Mutating a nanobody against a bacterial DUF3052 domain-containing protein

The starting design was a 117-residue nanobody (VHH), modelled against mostly loop surface on a bacterial DUF3052 domain-containing protein. The structures and effects described here are computational: a prediction, not an experiment, decided each outcome.

Target sequence: MAKNVGYAKRSLIDKLGLKSGHRACFHGAPDDYESTLGVLPEEVTVVRQLRGEFDFIQFFTDRRAVLGKRLPALKKALKKDGMLWVSWPKKASGVPTDVTEDVVRETALGNGLVDVKVAAVDDVWSGLKLVYRKRDR

Starting nanobody: EVQLVESGGGLVQPGGSLRLSCVGSGRDFSTSIVGWYRQAPGQEPEFLARITVVGETYYADSVKGRFTISRDLAKSTVYLQMDYLKPEDTAVYYCNALILGRFSKAWGQGTQVTVSS

Co-folded model of the target and the binder:
Amino acid sequence: MAKNVGYAKRSLIDKLGLKSGHRACFHGAPDDYESTLGVLPEEVTVVRQLRGEFDFIQFFTDRRAVLGKRLPALKKALKKDGMLWVSWPKKASGVPTDVTEDVVRETALGNGLVDVKVAAVDDVWSGLKLVYRKRDR
Amino acid sequence: EVQLVESGGGLVQPGGSLRLSCVGSGRDFSTSIVGWYRQAPGQEPEFLARITVVGETYYADSVKGRFTISRDLAKSTVYLQMDYLKPEDTAVYYCNALILGRFSKAWGQGTQVTVSS
């Protein structure tokens, strides 16, 4: 996506559902991702290490093996009412990847998470929003 | 590190053509994925075209058939040839380089394209 010009930053935050008071982790994110997000909602705490439990996690990967290995720890770090976005490169990005929406969905279901929303994060990254099943909360 | 300098913008009549240049510096430029984007006042930023390290190209539907991205590795330059320009193409045009591995981006400063009678 082109450089952020204000409205794009707010639109992305709204699309992702990052809200005031969230404890958040952006794991494996592009180096400039926090700059891309811009000013976060009030009282959001960004923690770089996956320690404790989070309201919001966004995990970036281009490899299905890494996704499979990391997802259990990401789920464990996720609050029961929290959200986990998994992001992978779009086909049109030209970034080599073996991750697809179906791969993310299958991996999530195998770990007891369910998908509730798909979205373009930007022109490079897709995202799938995952949550605990209602019965596991 | 990668730095980018854009050029080639200007004023052009409807139906005309322009060629934008994105000159990159740094070793990582030759192994980066380079894209062109634009933003008009009051509009969301828009992806236009992308070229990979091996020369594969991707285009947004809105410009497919009118815009052509190309790369000259010897000159460390990526071009955007824009044909059949319309007033709706008026915007600031930016290039970027996506550095694989860490997925960091380097951006150019932007160049203005104005399509008007």
């Amino acid at each position: 996506m082109a450089k952020n010009v204000g409205y794009a930053k707010r639109s992305l935050i709204d699309k992702l559902g990052l809200k005031s008071g969230h404890r958040a982790c952006f794991h494996g994110a592009p180096d400039d991702y926090e700059s891309t997000l811009g000013v976060l909602p009030e009282e959001v705490t960004v923690v770089r290490q996956l320690r404790g439990e989070f309201d919001f996690i966004q995990f970036f990967t281009d490899r299905r093996a890494v996704l499979g290995k990391r997802l259990p720890a990401l789920k464990k770090a996720l609050k029961k009412d929290g959200m986990l976005w998994v992001s992978w490169p779009k086909k049109a990005s030209g970034v080599p990847t073996d991750v697809t929406e179906d791969v993310v969905r299958e991996t999530a279901l195998g770990n007891g998470l369910v998908d509730v929303k798909v979205a373009a994060v930007d022109d490079v990254w897709s995202g799938l929003k995952l949550v605990y099943r209602k019965r596991d909360r | 590190e990668v730095q980018l300098v854009e050029s080639g913008g200007g004023l052009v009549q409807p139906g005309g053509s322009l060629r934008l240049s994105c000159v990159g510096s740094g070793r990582d430029f030759s192994t980066s994925i380079v894209g062109w984007y634009r933003q008009a006042p009051g509009q969301e930023p828009e992806f236009l075209a992308r070229i990979t390290v091996v020369g594969e190209t991707y285009y947004a539907d809105s410009v497919k058939g009118r815009f052509t991205i190309s790369r000259d590795l010897a000159k460390s330059t990526v071009y955007l040839q824009m044909d059949y320009l319309k007033p709706e193409d008026t915007a600031v045009y930016y290039c970027n380089a996506l550095i694989l591995g860490r997925f960091s981006k380097a951006w150019g400063q932007g160049t203005q394209v104005t399509v008007s009678s």

Numbering is sequential along each chain, not an antibody scheme. The nanobody's CDR1 and CDR2 covered target residues Ala92 to Val95, and its CDR3 Phe103 lay against target Pro30, Asp62 and Trp125. Binder Arg50, Arg102 and Lys105 formed salt bridges with target Asp123, Asp31 and Asp122, respectively. Each variant mutated the nanobody and was compared with the template, the best design up to that point.

The variant p.Ile33Tyr/p.Phe103Leu/p.Ser104Ala gave a large predicted loss. Ile33 had rested on target Gly94 and Val95, Phe103 had filled the site beside target Trp125, and Ser104 had only grazed the target. The variant could not be placed reliably, so its contacts were unknown and no single mutation could be blamed.

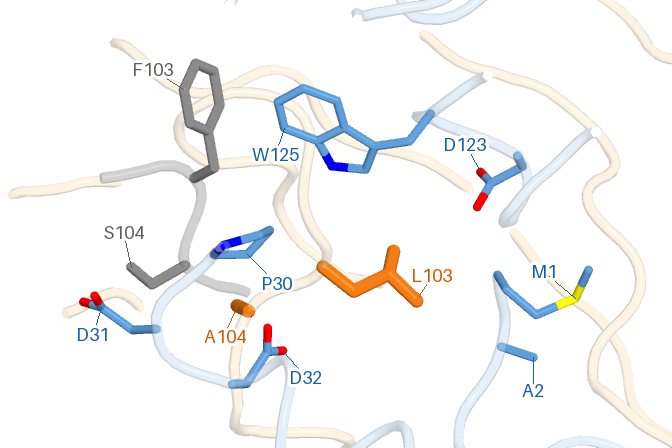
Mutations p.Phe103Leu/p.Ser104Ala laid onto the template's pose near target Pro30, Asp31 and Trp125, with old side chains gray, new ones orange and target residues blue. Throughout, dashed lines are the polar contacts of just the one model drawn; a bond that most other predictions lack is treated as absent in the text.

In CDR2, p.Thr52Ser/p.Tyr58Arg underperformed in silico. Both original residues had touched target Gly94, and Tyr58 also Ala92. No dependable pose emerged, but losing a methyl group and a flat ring may have left this stretch poorly covered.

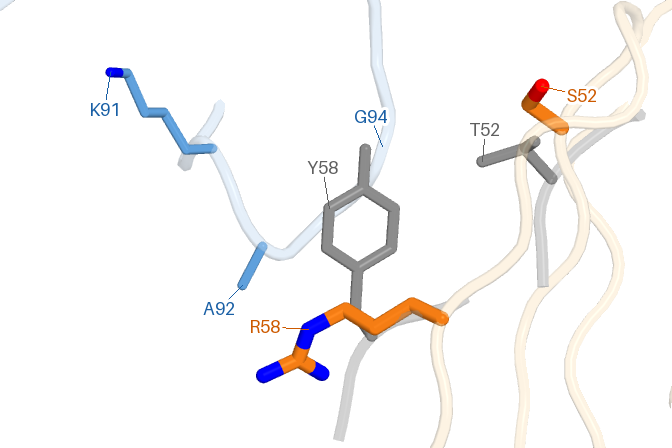
Mutations p.Thr52Ser/p.Tyr58Arg beside target Lys91, Ala92 and Gly94.

On its own, p.Phe103Gly was predicted to destabilize the complex greatly, and its pose was uncertain. Glycine has no side chain to offer target Pro30, Asp62 and Trp125 and also loosens the backbone, so the ring probably served as an anchor for CDR3.

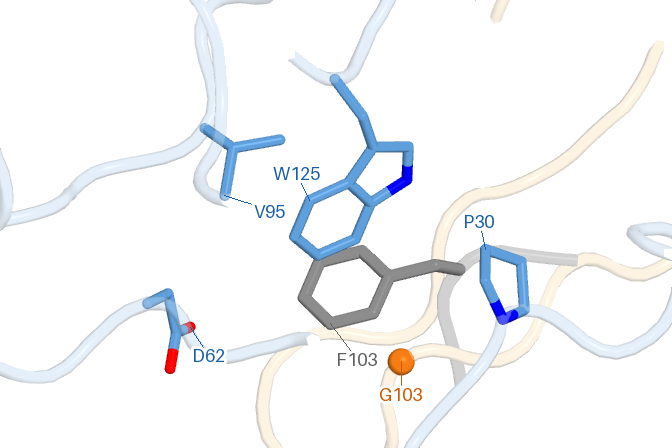
Mutation p.Phe103Gly with target Pro30, Asp62, Val95 and Trp125.

The CDR3 mutation p.Lys105Arg produced a predicted gain and became the template. Lysine had paired with target Asp122 alone. Arginine bridged both Asp122 and Asp123, leaned on Val124 and hydrogen-bonded through its backbone to Asp32 of the target. Its broad guanidinium group plausibly suited the adjacent carboxylates better than a single amine.

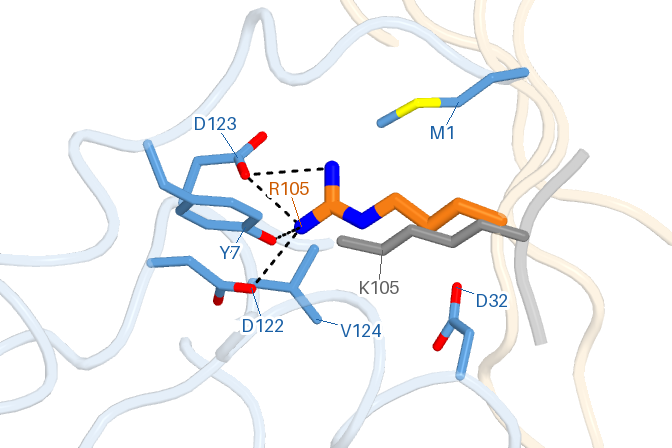
Mutation p.Lys105Arg among target Asp32, Asp122, Asp123 and Val124.

A predicted loss followed p.Phe103Tyr/p.Ser104Phe. Tyr103 hydrogen-bonded to target Asp62 but gave up the contact with target Val95 that Phe103 made in this template. Phe104 pressed on target Asp32, where serine had only brushed the surface, putting a bulky nonpolar ring against a charged residue.

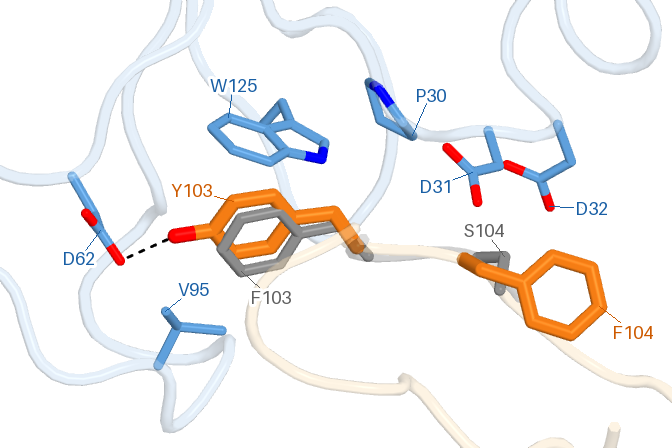
Mutations p.Phe103Tyr/p.Ser104Phe near target Pro30, Asp32, Asp62 and Trp125.

Alone, p.Phe103Tyr left the prediction essentially unchanged and was not adopted. The ring stayed on target Pro30 and Trp125, and the new hydrogen bond to Asp62 perhaps offset the lost Val95 contact. This pointed to Phe104 as the likely liability in the preceding variant.

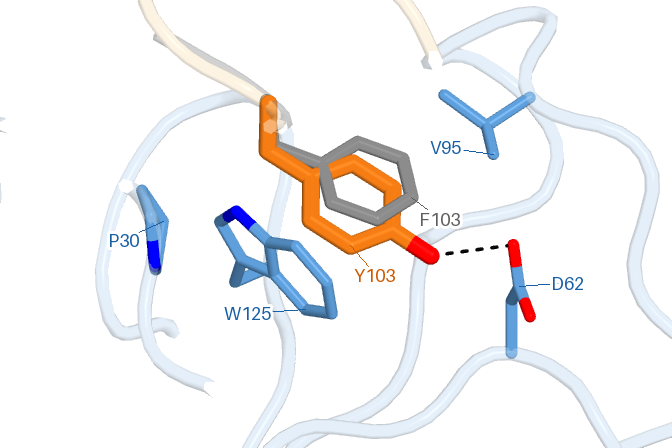
Mutation p.Phe103Tyr with target Pro30, Asp62, Val95 and Trp125.

The combination p.Asp28Thr/p.Val54Asp/p.Arg105Lys underperformed the template in silico. Binder positions 28 and 54 made no consistent contact before or after. Lys105 held target Asp32 and Asp123 but not Asp122 or Val124, which fitted the earlier preference for arginine, although the other mutations may have contributed.

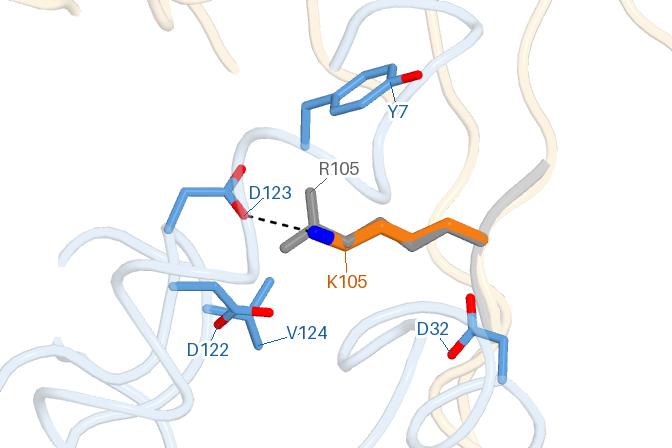
Mutation p.Arg105Lys near target Asp32, Asp122, Asp123 and Val124.

With p.Ile33Ser/p.Arg50Met/p.Phe103His, the predicted loss was large and no trustworthy pose remained. Two hydrophobic contact residues became polar. Methionine also could not reproduce the salt bridge from Arg50 to target Asp123. Any of these changes could have mattered.

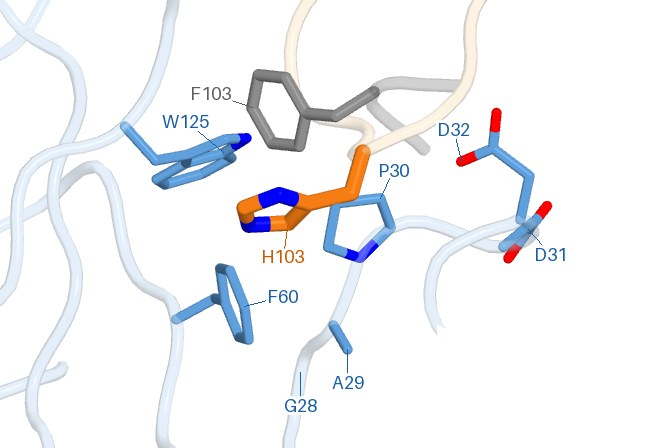
Mutation p.Phe103His laid onto the template's pose near target Pro30, Phe60 and Trp125.

The variant p.Ile33Phe/p.Leu98Val/p.Arg105Glu was predicted to destabilize the complex severely. It enlarged the residue on target Gly94 and Val95, shortened the one on target Val124, and reversed the charge facing target Asp122 and Asp123. Repulsion was a plausible cause, though the placement was too uncertain to show it.

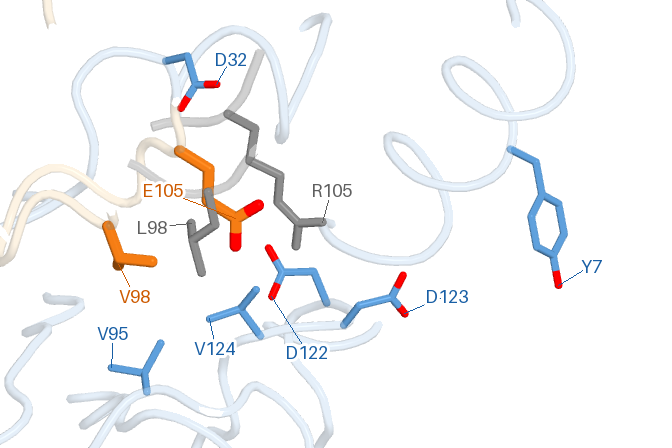
Mutations p.Leu98Val/p.Arg105Glu near target Asp122, Asp123 and Val124.

In silico, p.Arg50Ser/p.Tyr58Phe/p.Arg105Lys underperformed by a wide margin. It replaced both arginines that had paired with target Asp123 and removed the hydroxyl from the ring over target Ala92 and Gly94. Without a reliable pose, weakened charge pairing was only an inference.

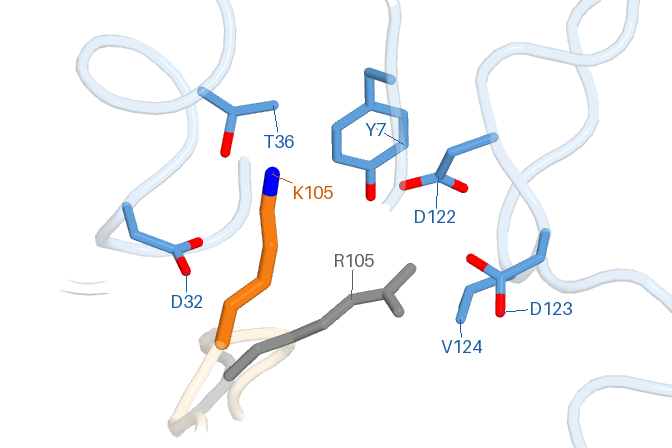
Mutation p.Arg105Lys laid onto the template's pose near target Asp122, Asp123 and Val124.

For p.Val54Ala/p.Leu98Arg, the result was a large predicted loss, with no settled placement. Val54 had no regular partner, whereas Leu98 had packed against target Val124. A long, charged side chain may have fitted that nonpolar contact poorly, despite the aspartates nearby.

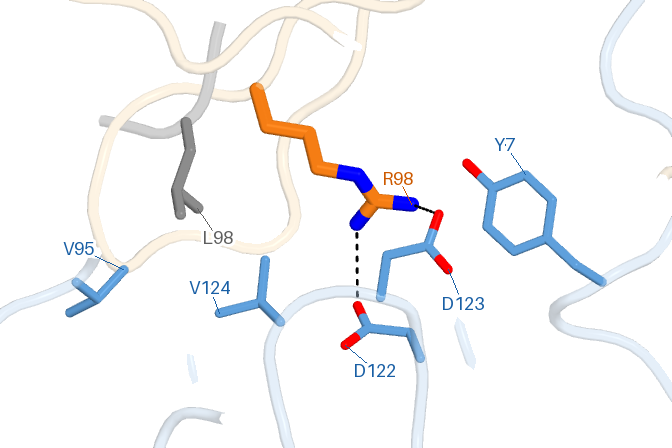
Mutation p.Leu98Arg near target Val95, Asp123 and Val124.

The pair p.Val53Pro/p.Leu100Met outperformed the template in silico and replaced it. Leu100 had only skimmed target Val95, while the longer, more flexible methionine settled against it. Position 53 made no lasting contact as either residue, though proline may have stiffened CDR2. The two contributions were not separated.

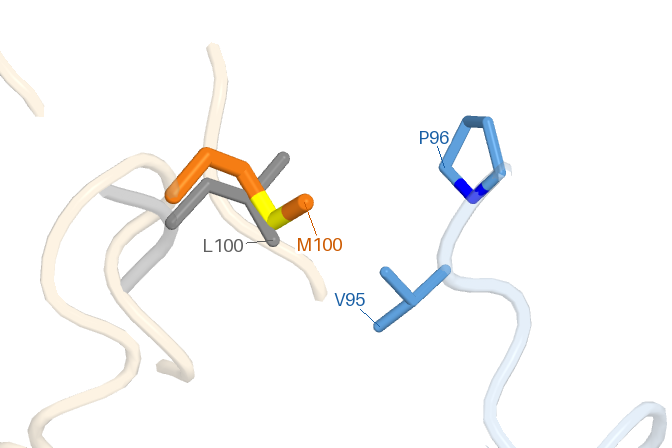
Mutation p.Leu100Met beside target Val95 and Pro96.

Introducing p.Arg50Phe/p.Arg105Ile led to a large predicted loss. Arg50 had bonded to the backbone of target Ala92 and paired with Asp123, and Arg105 had paired with target Asp122 and Asp123. The pose was unresolved, but two hydrophobic side chains would presumably leave those carboxylates without a countercharge.

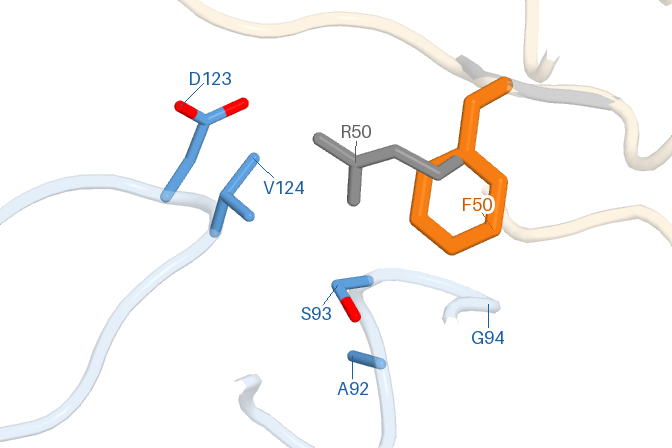
Mutation p.Arg50Phe laid onto the template's pose near target Ala92, Ser93 and Asp123.

The CDR3 variant p.Met100Leu/p.Gly101Pro/p.Phe103Tyr was predicted to stabilize the complex and became the template, retaining Pro53 and Arg105. Leu100 kept the contact with target Val95, so methionine was not required there. Tyr103 hydrogen-bonded to target Asp62 and now packed against Val124 as well as Pro30, Val95 and Trp125. Binder Arg102 gained a backbone-to-backbone hydrogen bond with target Asp31, and Ser104 also bonded to Asp31, while Arg105 lost its bond to target Asp32. Pro101 had no stable contact of its own. Since tyrosine alone had been neutral earlier, proline may have helped by shaping the loop, but it was never tested separately.

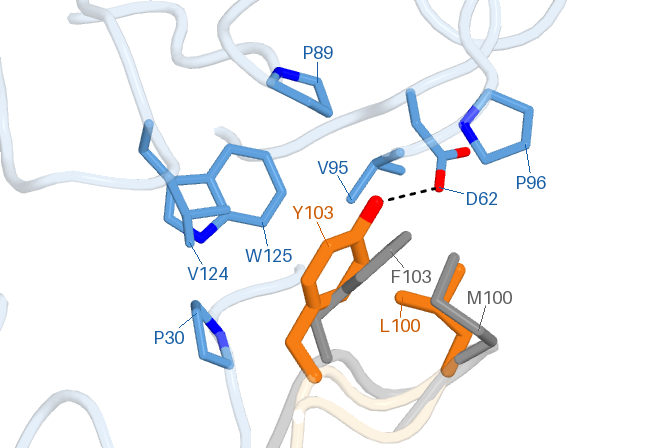
Mutations p.Met100Leu/p.Phe103Tyr with target Pro30, Asp62, Val95, Val124 and Trp125.

The single mutation p.Arg50His underperformed heavily in silico. Histidine preserved the hydrogen bond to the target's Ala92 backbone and the contact with Ser93, but the salt bridge to Asp123 disappeared, and binder Tyr58 slipped off target Gly94. Shorter and mostly uncharged, histidine apparently could not link the helix at Ala92 to the acidic loop as arginine had.

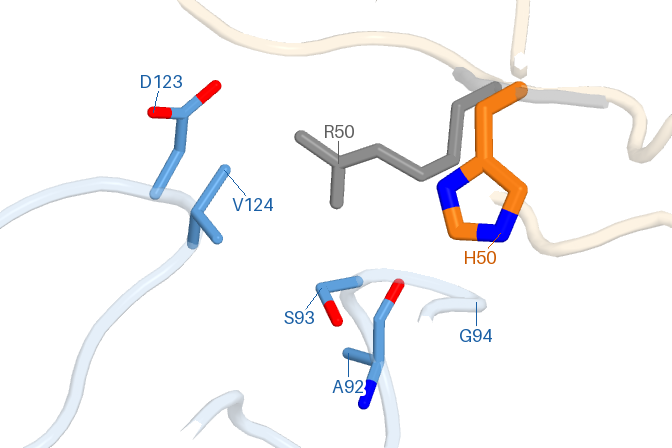
Mutation p.Arg50His with target Ala92, Ser93, Gly94 and Asp123.

A large predicted loss came from p.Tyr58Phe/p.Arg105Pro. Phe58 covered target Ala92 and Gly94 just as tyrosine had. Pro105 merely touched target Asp32, forfeiting the salt bridge to Asp123. Binder Tyr103 also lost target Val95 and Val124, and framework Tyr37 lost target Val5. These changes suggested that proline both removed a useful charge and disturbed CDR3.

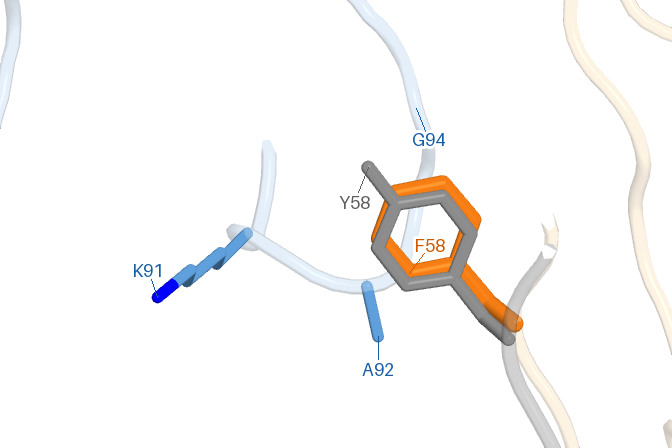
Mutation p.Tyr58Phe beside target Lys91, Ala92 and Gly94.

Together, p.Arg50His/p.Arg102Met were predicted to destabilize the complex strongly. His50 again lacked the bridge to target Asp123, and Tyr58 again left target Gly94. Met102 only grazed target Pro30 and Asp31, losing arginine's salt bridge and backbone bond to Asp31. Because His50 alone had been so costly, methionine's share was unclear.

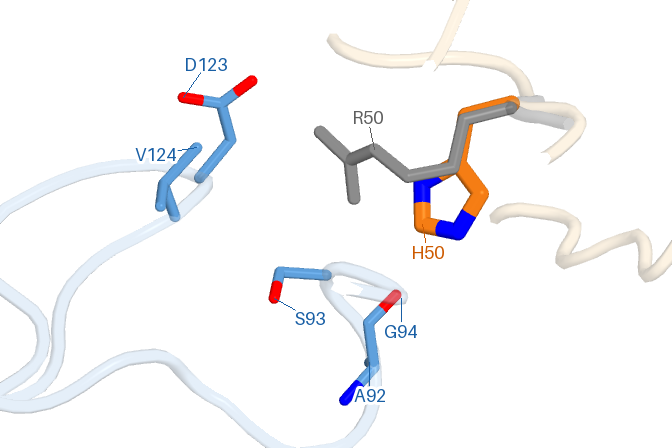
Mutation p.Arg50His near target Ala92, Ser93, Asp123 and Val124.

The variant p.Arg50Asn/p.Tyr103Phe/p.Ser104Lys gave a predicted loss. Asn50 bonded to the backbone of target Ala92 and Ser93 but made no bridge to Asp123. Phe103 traded the hydrogen bond to target Asp62 for packing against Asp62 and Pro89. Lys104 scarcely reached target Asp31, losing serine's hydrogen bond. Binder Arg102 also lost its backbone bond to Asp31, and framework Tyr37 and Pro45 left target Val5. The extra packing seemingly did not repay these losses.

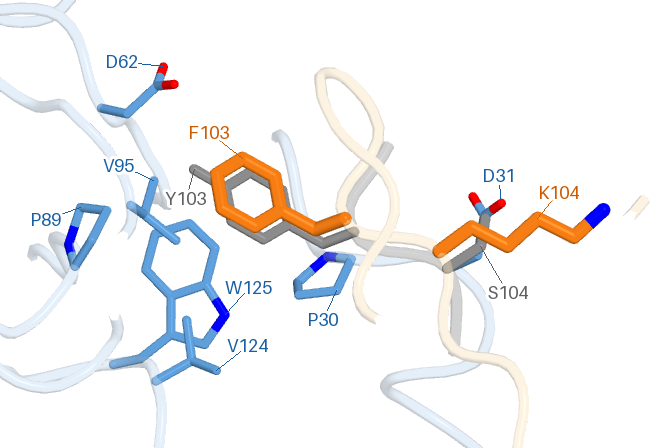
Mutations p.Tyr103Phe/p.Ser104Lys near target Asp31, Asp62, Pro89 and Trp125.

The best design overall carried p.Val53Pro/p.Gly101Pro/p.Phe103Tyr/p.Lys105Arg. It far outperformed the starting nanobody in silico, and its interface was predicted with confidence.

Final nanobody: EVQLVESGGGLVQPGGSLRLSCVGSGRDFSTSIVGWYRQAPGQEPEFLARITPVGETYYADSVKGRFTISRDLAKSTVYLQMDYLKPEDTAVYYCNALILPRYSRAWGQGTQVTVSS

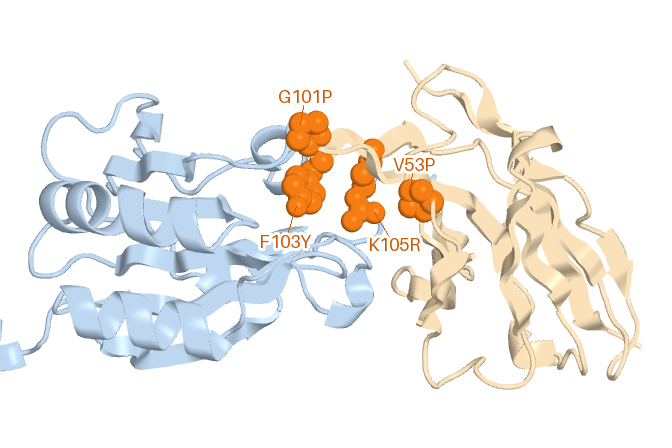
The final complex, with the target pale blue, the binder pale orange and side chains that differ from the start as orange spheres.

The predictions favored a binder that met this target's aspartates with arginines. Binder Arg50 and Arg105 both paired with target Asp123, supported by a hydrogen bond from framework Tyr37, and each had direct backing from a single mutation. Arg102 and the small, polar Ser104 engaged target Asp31, although neither was tested alone. Position 103 favored an aromatic ring against target Pro30 and Trp125, with tyrosine adding a bond to Asp62.

Around these anchors, the predictions favored retaining binder Ile33, Thr52, Tyr58, Leu98 and Leu100 over the target's Ala92 to Val95 stretch and Val124. Prolines at binder positions 53 and 101 accompanied gains, possibly by restraining the loops. The changes to avoid were removing the ring at 103, losing the positive charge at 50 or 105 and, less certainly, adding bulk at 104 or charge at 98.